# A nanobody against an acidic patch of glucosamine 6-phosphate synthetase

A loop glutamate stands out at this site on archaeal glucosamine 6-phosphate synthetase. Together with nearby aspartates it forms a negatively charged patch, bordered by helices and a glycine-bearing loop.

Target sequence: MKTLAITNTIGSTITRETDDGLFVKAGPEIGVAATKTFVSQVTTLVLFATHLAQTRETISPEVAADILANLQQLPSAVQTVLDKESRLKRLAAEYADSDAFFFIGRGSATPVALESALKLKEISYAHAEGFAAGELKHGPLALVTSETPVIAFLTAFSSQQDTRNSVKEVEARGAPVIGMVTEDNDALFCTHQIEIPALGRLEPLVANVATQLFAYHVADALGRPIDKPRNLAKSVTVE

Starting nanobody: EVQLVESGGGLVQAGGSLRLSCVASGIISSDDRMAWYRQPPGNERDWVATIRNDEPRYADSVKGRFTVSRDNAKNTLYLQMNSLEPEDTATYYCWDRTRHIWGQGTLVTVSS

This is the structural model for those sequences.
Amino acid sequence: MKTLAITNTIGSTITRETDDGLFVKAGPEIGVAATKTFVSQVTTLVLFATHLAQTRETISPEVAADILANLQQLPSAVQTVLDKESRLKRLAAEYADSDAFFFIGRGSATPVALESALKLKEISYAHAEGFAAGELKHGPLALVTSETPVIAFLTAFSSQQDTRNSVKEVEARGAPVIGMVTEDNDALFCTHQIEIPALGRLEPLVANVATQLFAYHVADALGRPIDKPRNLAKSVTVE
Amino acid sequence: EVQLVESGGGLVQAGGSLRLSCVASGIISSDDRMAWYRQPPGNERDWVATIRNDEPRYADSVKGRFTVSRDNAKNTLYLQMNSLEPEDTATYYCWDRTRHIWGQGTLVTVSS
Repeated sequence: MKTLAITNTIGSTITRETDDGLFVKAGPEIGVAATKTFVSQVTTLVLFATHLAQTRETISPEVAADILANLQQLPSAVQTVLDKESRLKRLAAEYADSDAFFFIGRGSATPVALESALKLKEISYAHAEGFAAGELKHGPLALVTSETPVIAFLTAFSSQQDTRNSVKEVEARGAPVIGMVTEDNDALFCTHQIEIPALGRLEPLVANVATQLFAYHVADALGRPIDKPRNLAKSVTVE
Repeated sequence: EVQLVESGGGLVQAGGSLRLSCVASGIISSDDRMAWYRQPPGNERDWVATIRNDEPRYADSVKGRFTVSRDNAKNTLYLQMNSLEPEDTATYYCWDRTRHIWGQGTLVTVSS
């Protein structure tokens, strides 16, 4: 899933690889070793996608250079988010017994929002759904209450206006908003914010580290068996 | 137009106890989610405890020391704070999550 998000963000036409082998178990595998595996796999896939896009001339040399520069900072950006684990744990404990969780994002953040919701559902058995920003008006908004916290990907690269509008709408319905934000102005729309280091097109991937930690700690707060999610017929650990 | 008024703050020695009250001006029900937050000086508000349907939840930093409870007949939320430490010094706020209403806060100072 994360591979597809990166590919779409770069605007590459390369064939996506949907592979549960890129899926990293939350919890025990979020430590140093799992972080290195995540960074290495993302780095490899981004390098491959960028090379293919350059070969097919679908991105400019300037865009490719920006992606590569941001990729060099990915390990540091991921570590910055990992250092926020105590705050993510407190937020997870606060909201663990909510009725449902919604995840919203725009553009390249949409697949990450979907993946984040799936992860939370798989390991905590909570009701969790991901949506593209702006799709809440077509039905899901009717389900939004003070008991349905909304996780919003407010990363800076793509147009965020649909996401900002969706945040305002859910807040008007009384939902707490947990924002994954890269800019201080976006934090003003959120009940809570998690600062995501600026990393251009890669920001949703870094924010995904935060939402995986959140899901782990929700499951832990609910007393779920974190290493063996029930009702999961296929669970694939990447290594 | 529900309003929340906190009371019971004050100065207390480390190891001591305080009981905070939050009185709602309107009717609250057991399925309304009520919470306590605190804002230490110069810091952001942090979640302390939540209660819904008589099921409390606590931040790790206060588990075993603080107890949240509710008396629906009096429309009052309580926070019993025991074994207070200097880092518990903060303005404590009551929050009605269901209605998005905050109280004005009550200051708790824990001296060492």

All structures, and all gains, losses and ties described here, come from computation and have not been measured. Numbering runs sequentially along each chain, without an antibody scheme.

The glutamate is the target's E147. At the start it forms salt bridges with the nanobody's R33 (CDR1), R52 (CDR2) and R97 (CDR3), while framework residues Y37, W47 and D60 meet the target helix bearing K89, A93 and E94. Each mutant is built from and compared with the reference, the best design so far. Mutations are always in the nanobody.

## The arginines around E147

R52N with R97H gives a much poorer predicted binder, with no reliable pose. R52 had paired with the target's D99 and E147, while R97 also hydrogen-bonded to the target's S98 and S146 and lay against its Y95 and P176. Both replacements are shorter and largely uncharged, and either could be responsible.

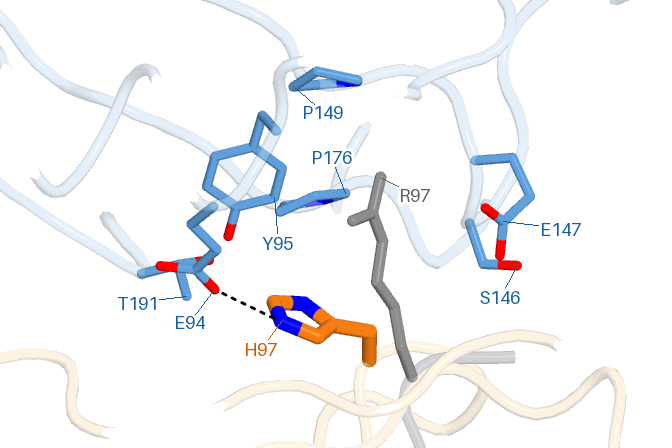
R97H near target Y95, S146 and E147, with the old side chain gray, the new one orange and target residues blue. Only one of the repeated predictions is pictured each time, with dashes for its possible hydrogen bonds; the discussion ignores those that don't recur across predictions.

The CDR3 mutant R97I, H100F is also a far poorer predicted binder. H100 had touched the target's G174 and hydrogen-bonded to its backbone. Neither new side chain can supply the old polar bonds, though without a dependable model their effects cannot be separated.

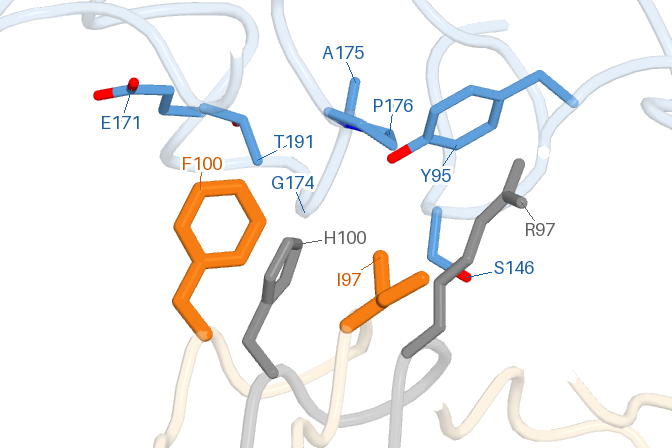
R97I and H100F near target Y95, S146, G174 and P176.

R52N alone makes a much poorer predicted binder, again without a settled pose. Neutral asparagine probably lacks both the reach and the charge to link the target's D99 and E147. This loss could by itself account for the earlier R52N, R97H result.

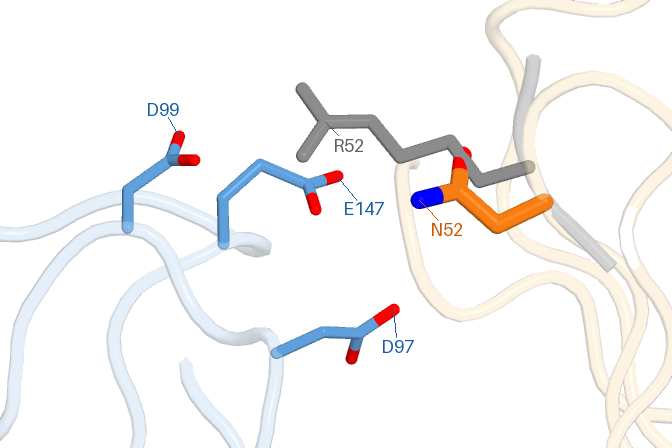
R52N beside target D97, D99 and E147.

Combining R33Y and R97K yields a far poorer predicted binder that cannot be placed confidently. Lysine keeps the charge at 97, but tyrosine cannot reproduce R33's salt bridges to the target's D97 and E147. That is a plausible cause, though not an isolated one.

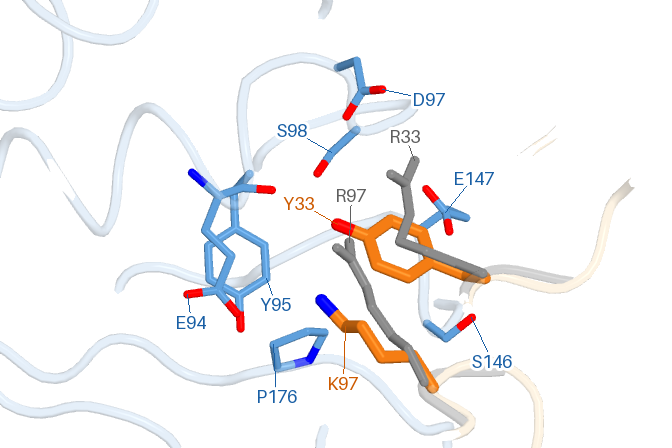
R97K and R33Y laid onto the earlier pose, near target D97, S146 and E147.

## The flanks at A93 and G174

With R57T and H100I, the nanobody is a much poorer predicted binder and has no trustworthy pose. R57, in CDR2, had rested on the target's D97 and hydrogen-bonded to the backbone of its A93. Threonine is probably too short for this, while isoleucine removes the polar ring facing G174.

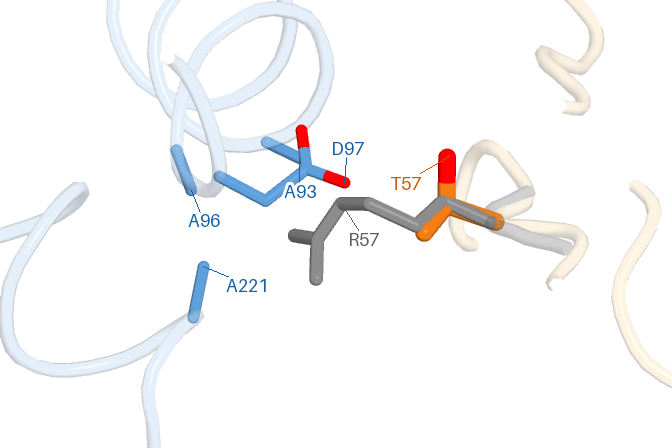
R57T near target A93, D97 and A221.

H100I on its own is a better predicted binder and becomes the reference. Isoleucine still lies against the target's G174, whose lack of a side chain may leave room for a snug fit. The gain comes despite losing the hydrogen bond there and a salt bridge from framework E44 to the target's R87. It also points to R57T as the harmful mutation in the previous pair.

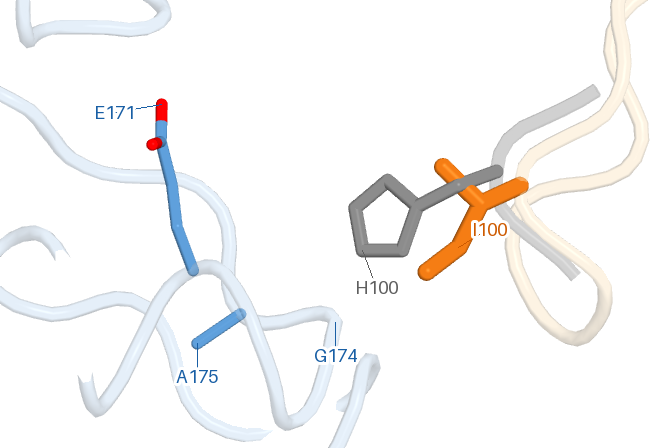
H100I beside target E171, G174 and A175.

## CDR2 and the acidic loops

R52Y plus T98S produces a much poorer predicted binder with an unresolved pose. The nanobody's T98, in CDR3, only grazed the target's S146. Suspicion therefore falls on tyrosine, which puts an uncharged ring where arginine met D99 and E147.

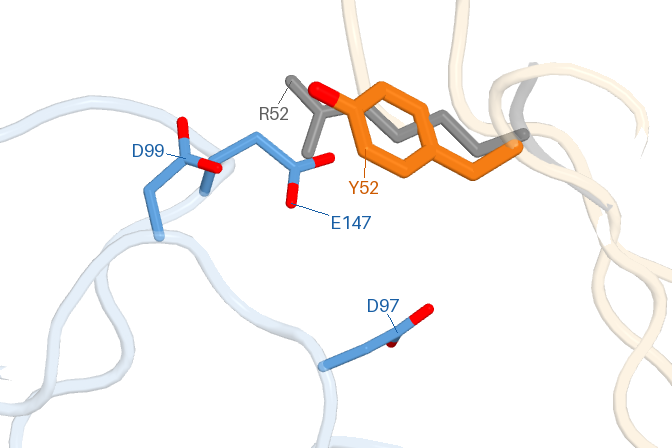
R52Y laid onto the earlier pose, near target D97, D99 and E147.

Pairing R52Y with T98G likewise gives a far poorer predicted binder and no convincing complex. Glycine removes the side chain at 98 and may loosen the loop, but the shared loss of charge at 52 is the simpler explanation for both mutants.

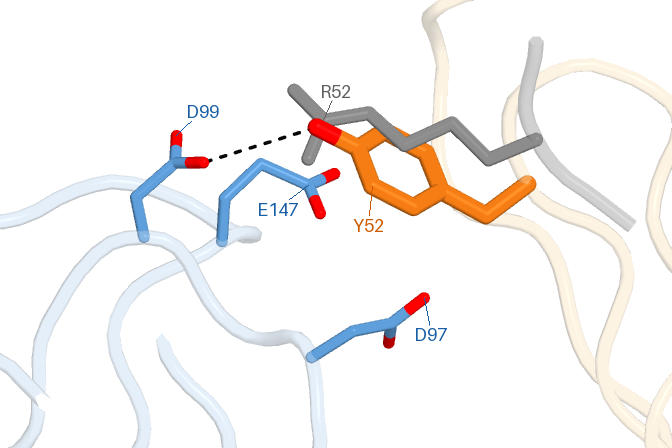
R52Y beside target D97, D99 and E147.

The mutant R52E, R97N is a much poorer predicted binder, and its placement is uncertain. Glutamate at 52 would face the target's D99 and E147 with a like charge, inviting repulsion. Asparagine also gives up R97's salt bridge to E147, but cannot be judged in this company.

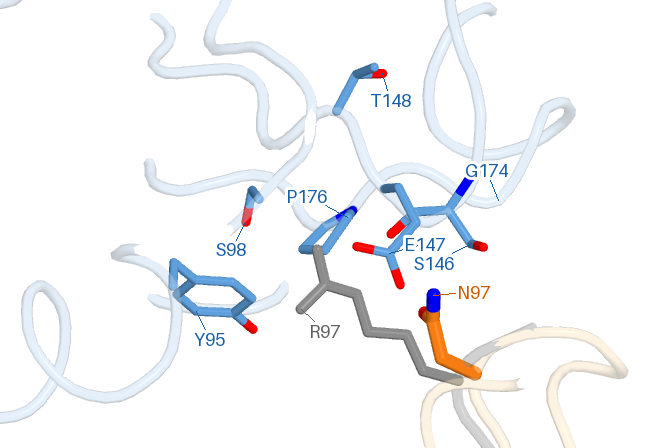
R97N laid onto the earlier pose, near target Y95, S146 and E147.

T50H, R52K, E55R and T98S together make a better predicted binder, and all carry forward. In CDR2, H50 hydrogen-bonds to the target's D97, where threonine had no steady contact. K52 keeps the salt bridges to D99 and E147 and bonds to the D97 backbone, suggesting that a long, positive side chain is what this position needs. R55 has no lasting partner, and the nanobody's S98 still only brushes S146.

Nearby, R33 shifts its backbone hydrogen bond from the target's D97 to E94, R57 shifts from A93 to A221, and R97 lets go of the target's S98. No single mutation can be credited.

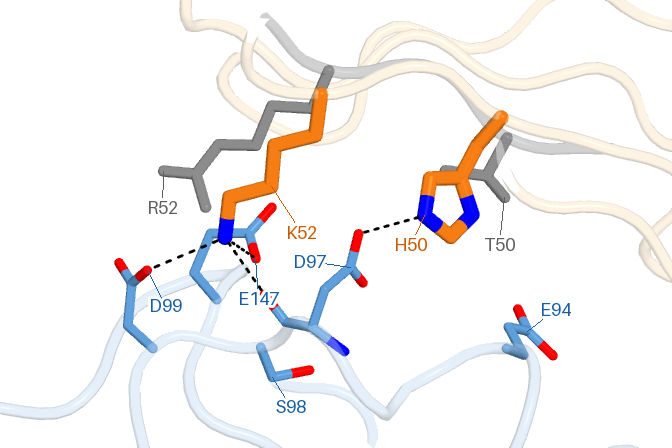
R52K and T50H near target D97, D99 and E147.

## CDR3 along S146 and G174

Adding S29I and I100R gives a better predicted binder, which takes over as the reference. Position 29, in CDR1, makes no steady contact before or after. R100 stays against the target's G174 and reaches the backbone of E171 and A172 with hydrogen bonds, while R33 loses its bond to E94. The extra reach may explain the gain, although S29I could contribute indirectly.

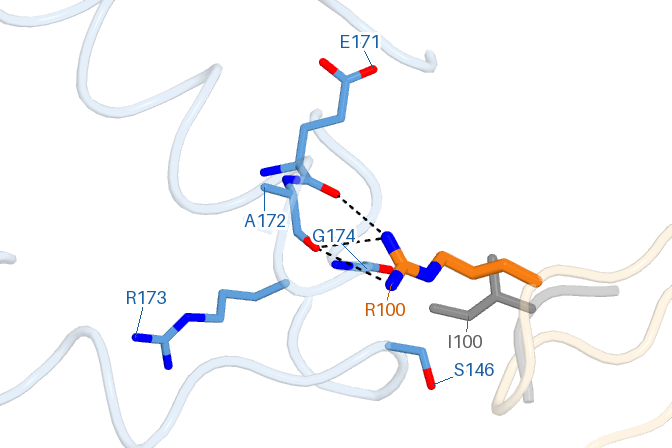
I100R near target E171, A172 and G174.

S30G with R97N is a better predicted binder, and both mutations are kept. By now R97 has no salt bridge to the target's E147, only packing against Y95 and S146 and a bond to the S146 backbone. N97 hydrogen-bonds to E147 and to both the side chain and backbone of S146, and R33 regains its E94 bond and its packing on E147. A compact amide seems to suit this loop, though G30, which makes no steady contact, may help by reshaping CDR1.

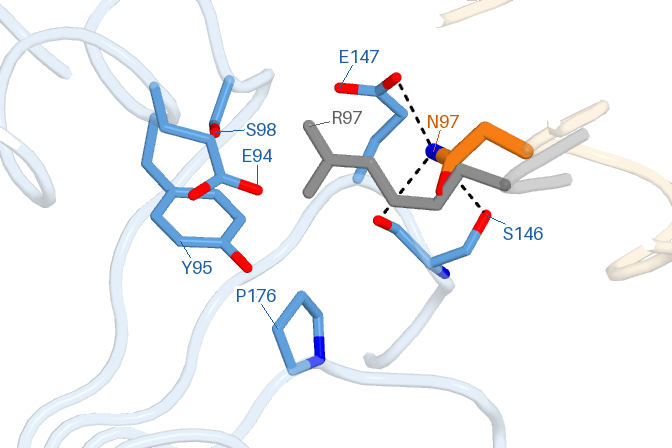
R97N near target Y95, S146 and E147.

N97H together with R100Y makes a poorer predicted binder. H97 lies against the target's S146 and P176 and keeps a bond to the S146 backbone, but loses asparagine's other hydrogen bonds. Y100 merely skims the target's G174 and T191, which may be a looser fit than arginine's, and R33 no longer packs against E147.

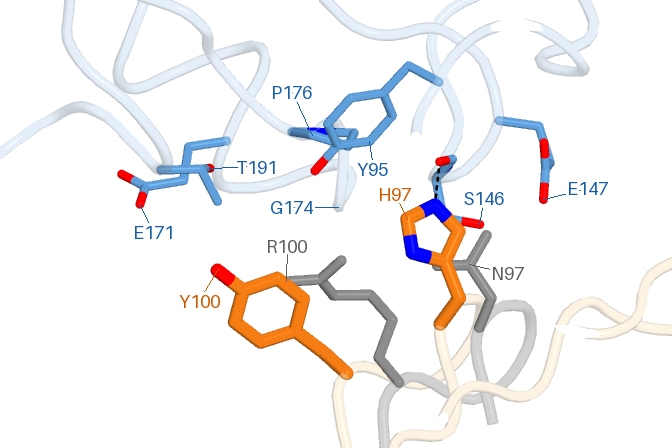
N97H and R100Y near target S146, E147, G174 and P176.

## The neighborhood of D97, and CDR1

H50A and S98R yield a much poorer predicted binder. Alanine drops the hydrogen bond to the target's D97, and R98 hardly touches S146. R33 loses its salt bridge to E147, K52 its packing there, and R57 moves from the A221 backbone to that of A93 and E94. Either mutation could be disturbing this network.

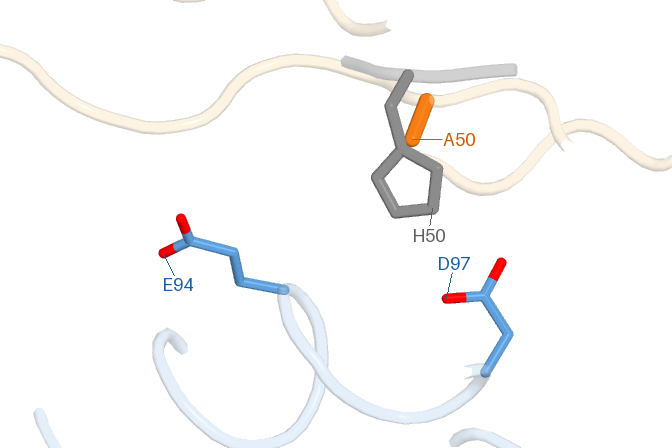
H50A beside target E94 and D97.

R33P with R100P is a far poorer predicted binder, lacking a credible pose. Proline at 33 cannot form salt bridges to the target's D97 and E147, and at 100 it replaces the side chain lying on G174. Both prolines may also distort the nanobody's backbone.

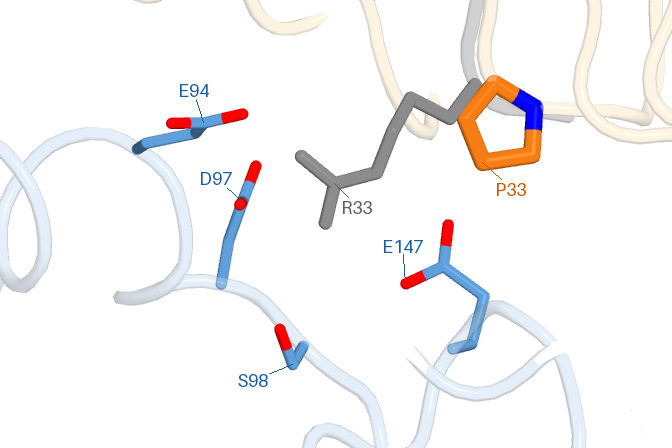
R33P laid onto the earlier pose, near target E94, D97 and E147.

H50K alone gives a much poorer predicted binder with no dependable pose. Histidine had hydrogen-bonded to the target's D97, and lysine might seem a natural partner for an aspartate. It may instead crowd R33 and K52 with further positive charge, but no contacts are available to confirm this.

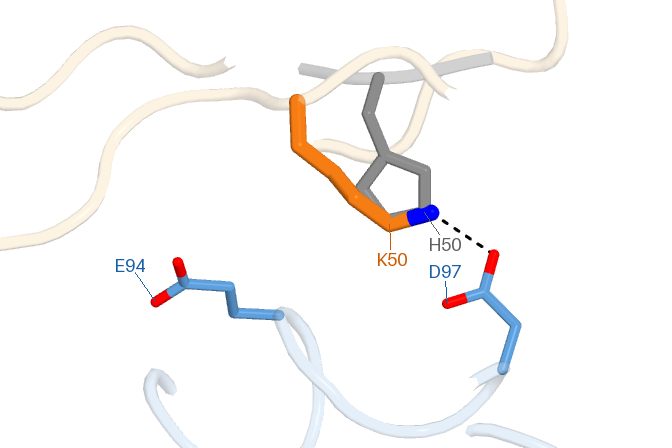
H50K beside target E94 and D97.

D31N is neither a better nor a poorer predicted binder, so the reference stands. Neither residue at this CDR1 position touches the target steadily. R100 picks up a salt bridge to the target's E171, without an evident benefit.

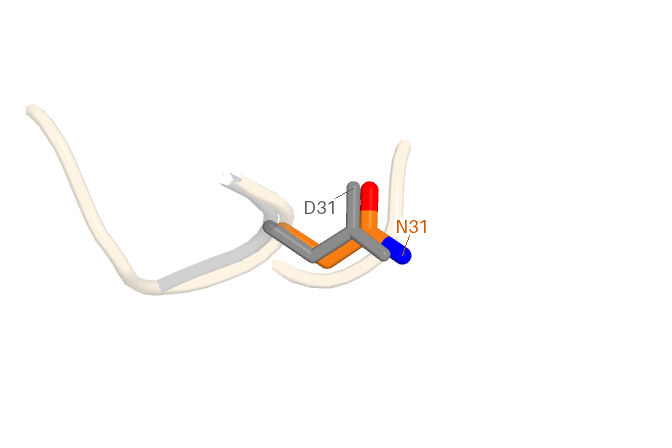
D31N, with no target residue close enough to be drawn.

## The interface as a whole

The best design carries S29I, S30G, T50H, R52K, E55R, R97N, T98S and H100R. It is a far better predicted binder than the starting nanobody, and its interface is modelled with confidence.

Final nanobody: EVQLVESGGGLVQAGGSLRLSCVASGIIIGDDRMAWYRQPPGNERDWVAHIKNDRPRYADSVKGRFTVSRDNAKNTLYLQMNSLEPEDTATYYCWDNSRRIWGQGTLVTVSS

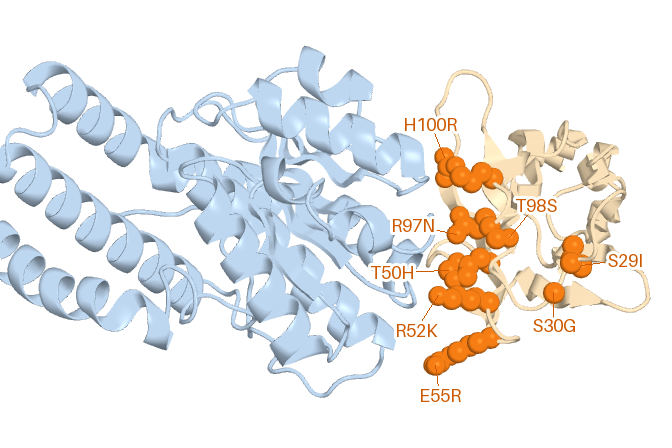
The final complex, with the target pale blue, the nanobody pale orange and side chains that differ from the start as orange spheres.

The predictions favor long, positive side chains facing the target's D97, D99 and E147: arginine at nanobody positions 33 and 57, and lysine or arginine at 52. Beside them, they favor hydrogen-bonding residues, with H50 toward D97 and N97 toward S146 and E147, although both arrived with other mutations. Position 100 does well with isoleucine or arginine against G174. Framework Y37, W47 and D60 hold the target's helix in both the starting and final models, but were never varied.

The computed results argue against neutral or acidic residues at 52, lysine at 50 and, less directly, shortening R57 or replacing R33. Even on this acidic surface, positive charge appears to help only where it fits.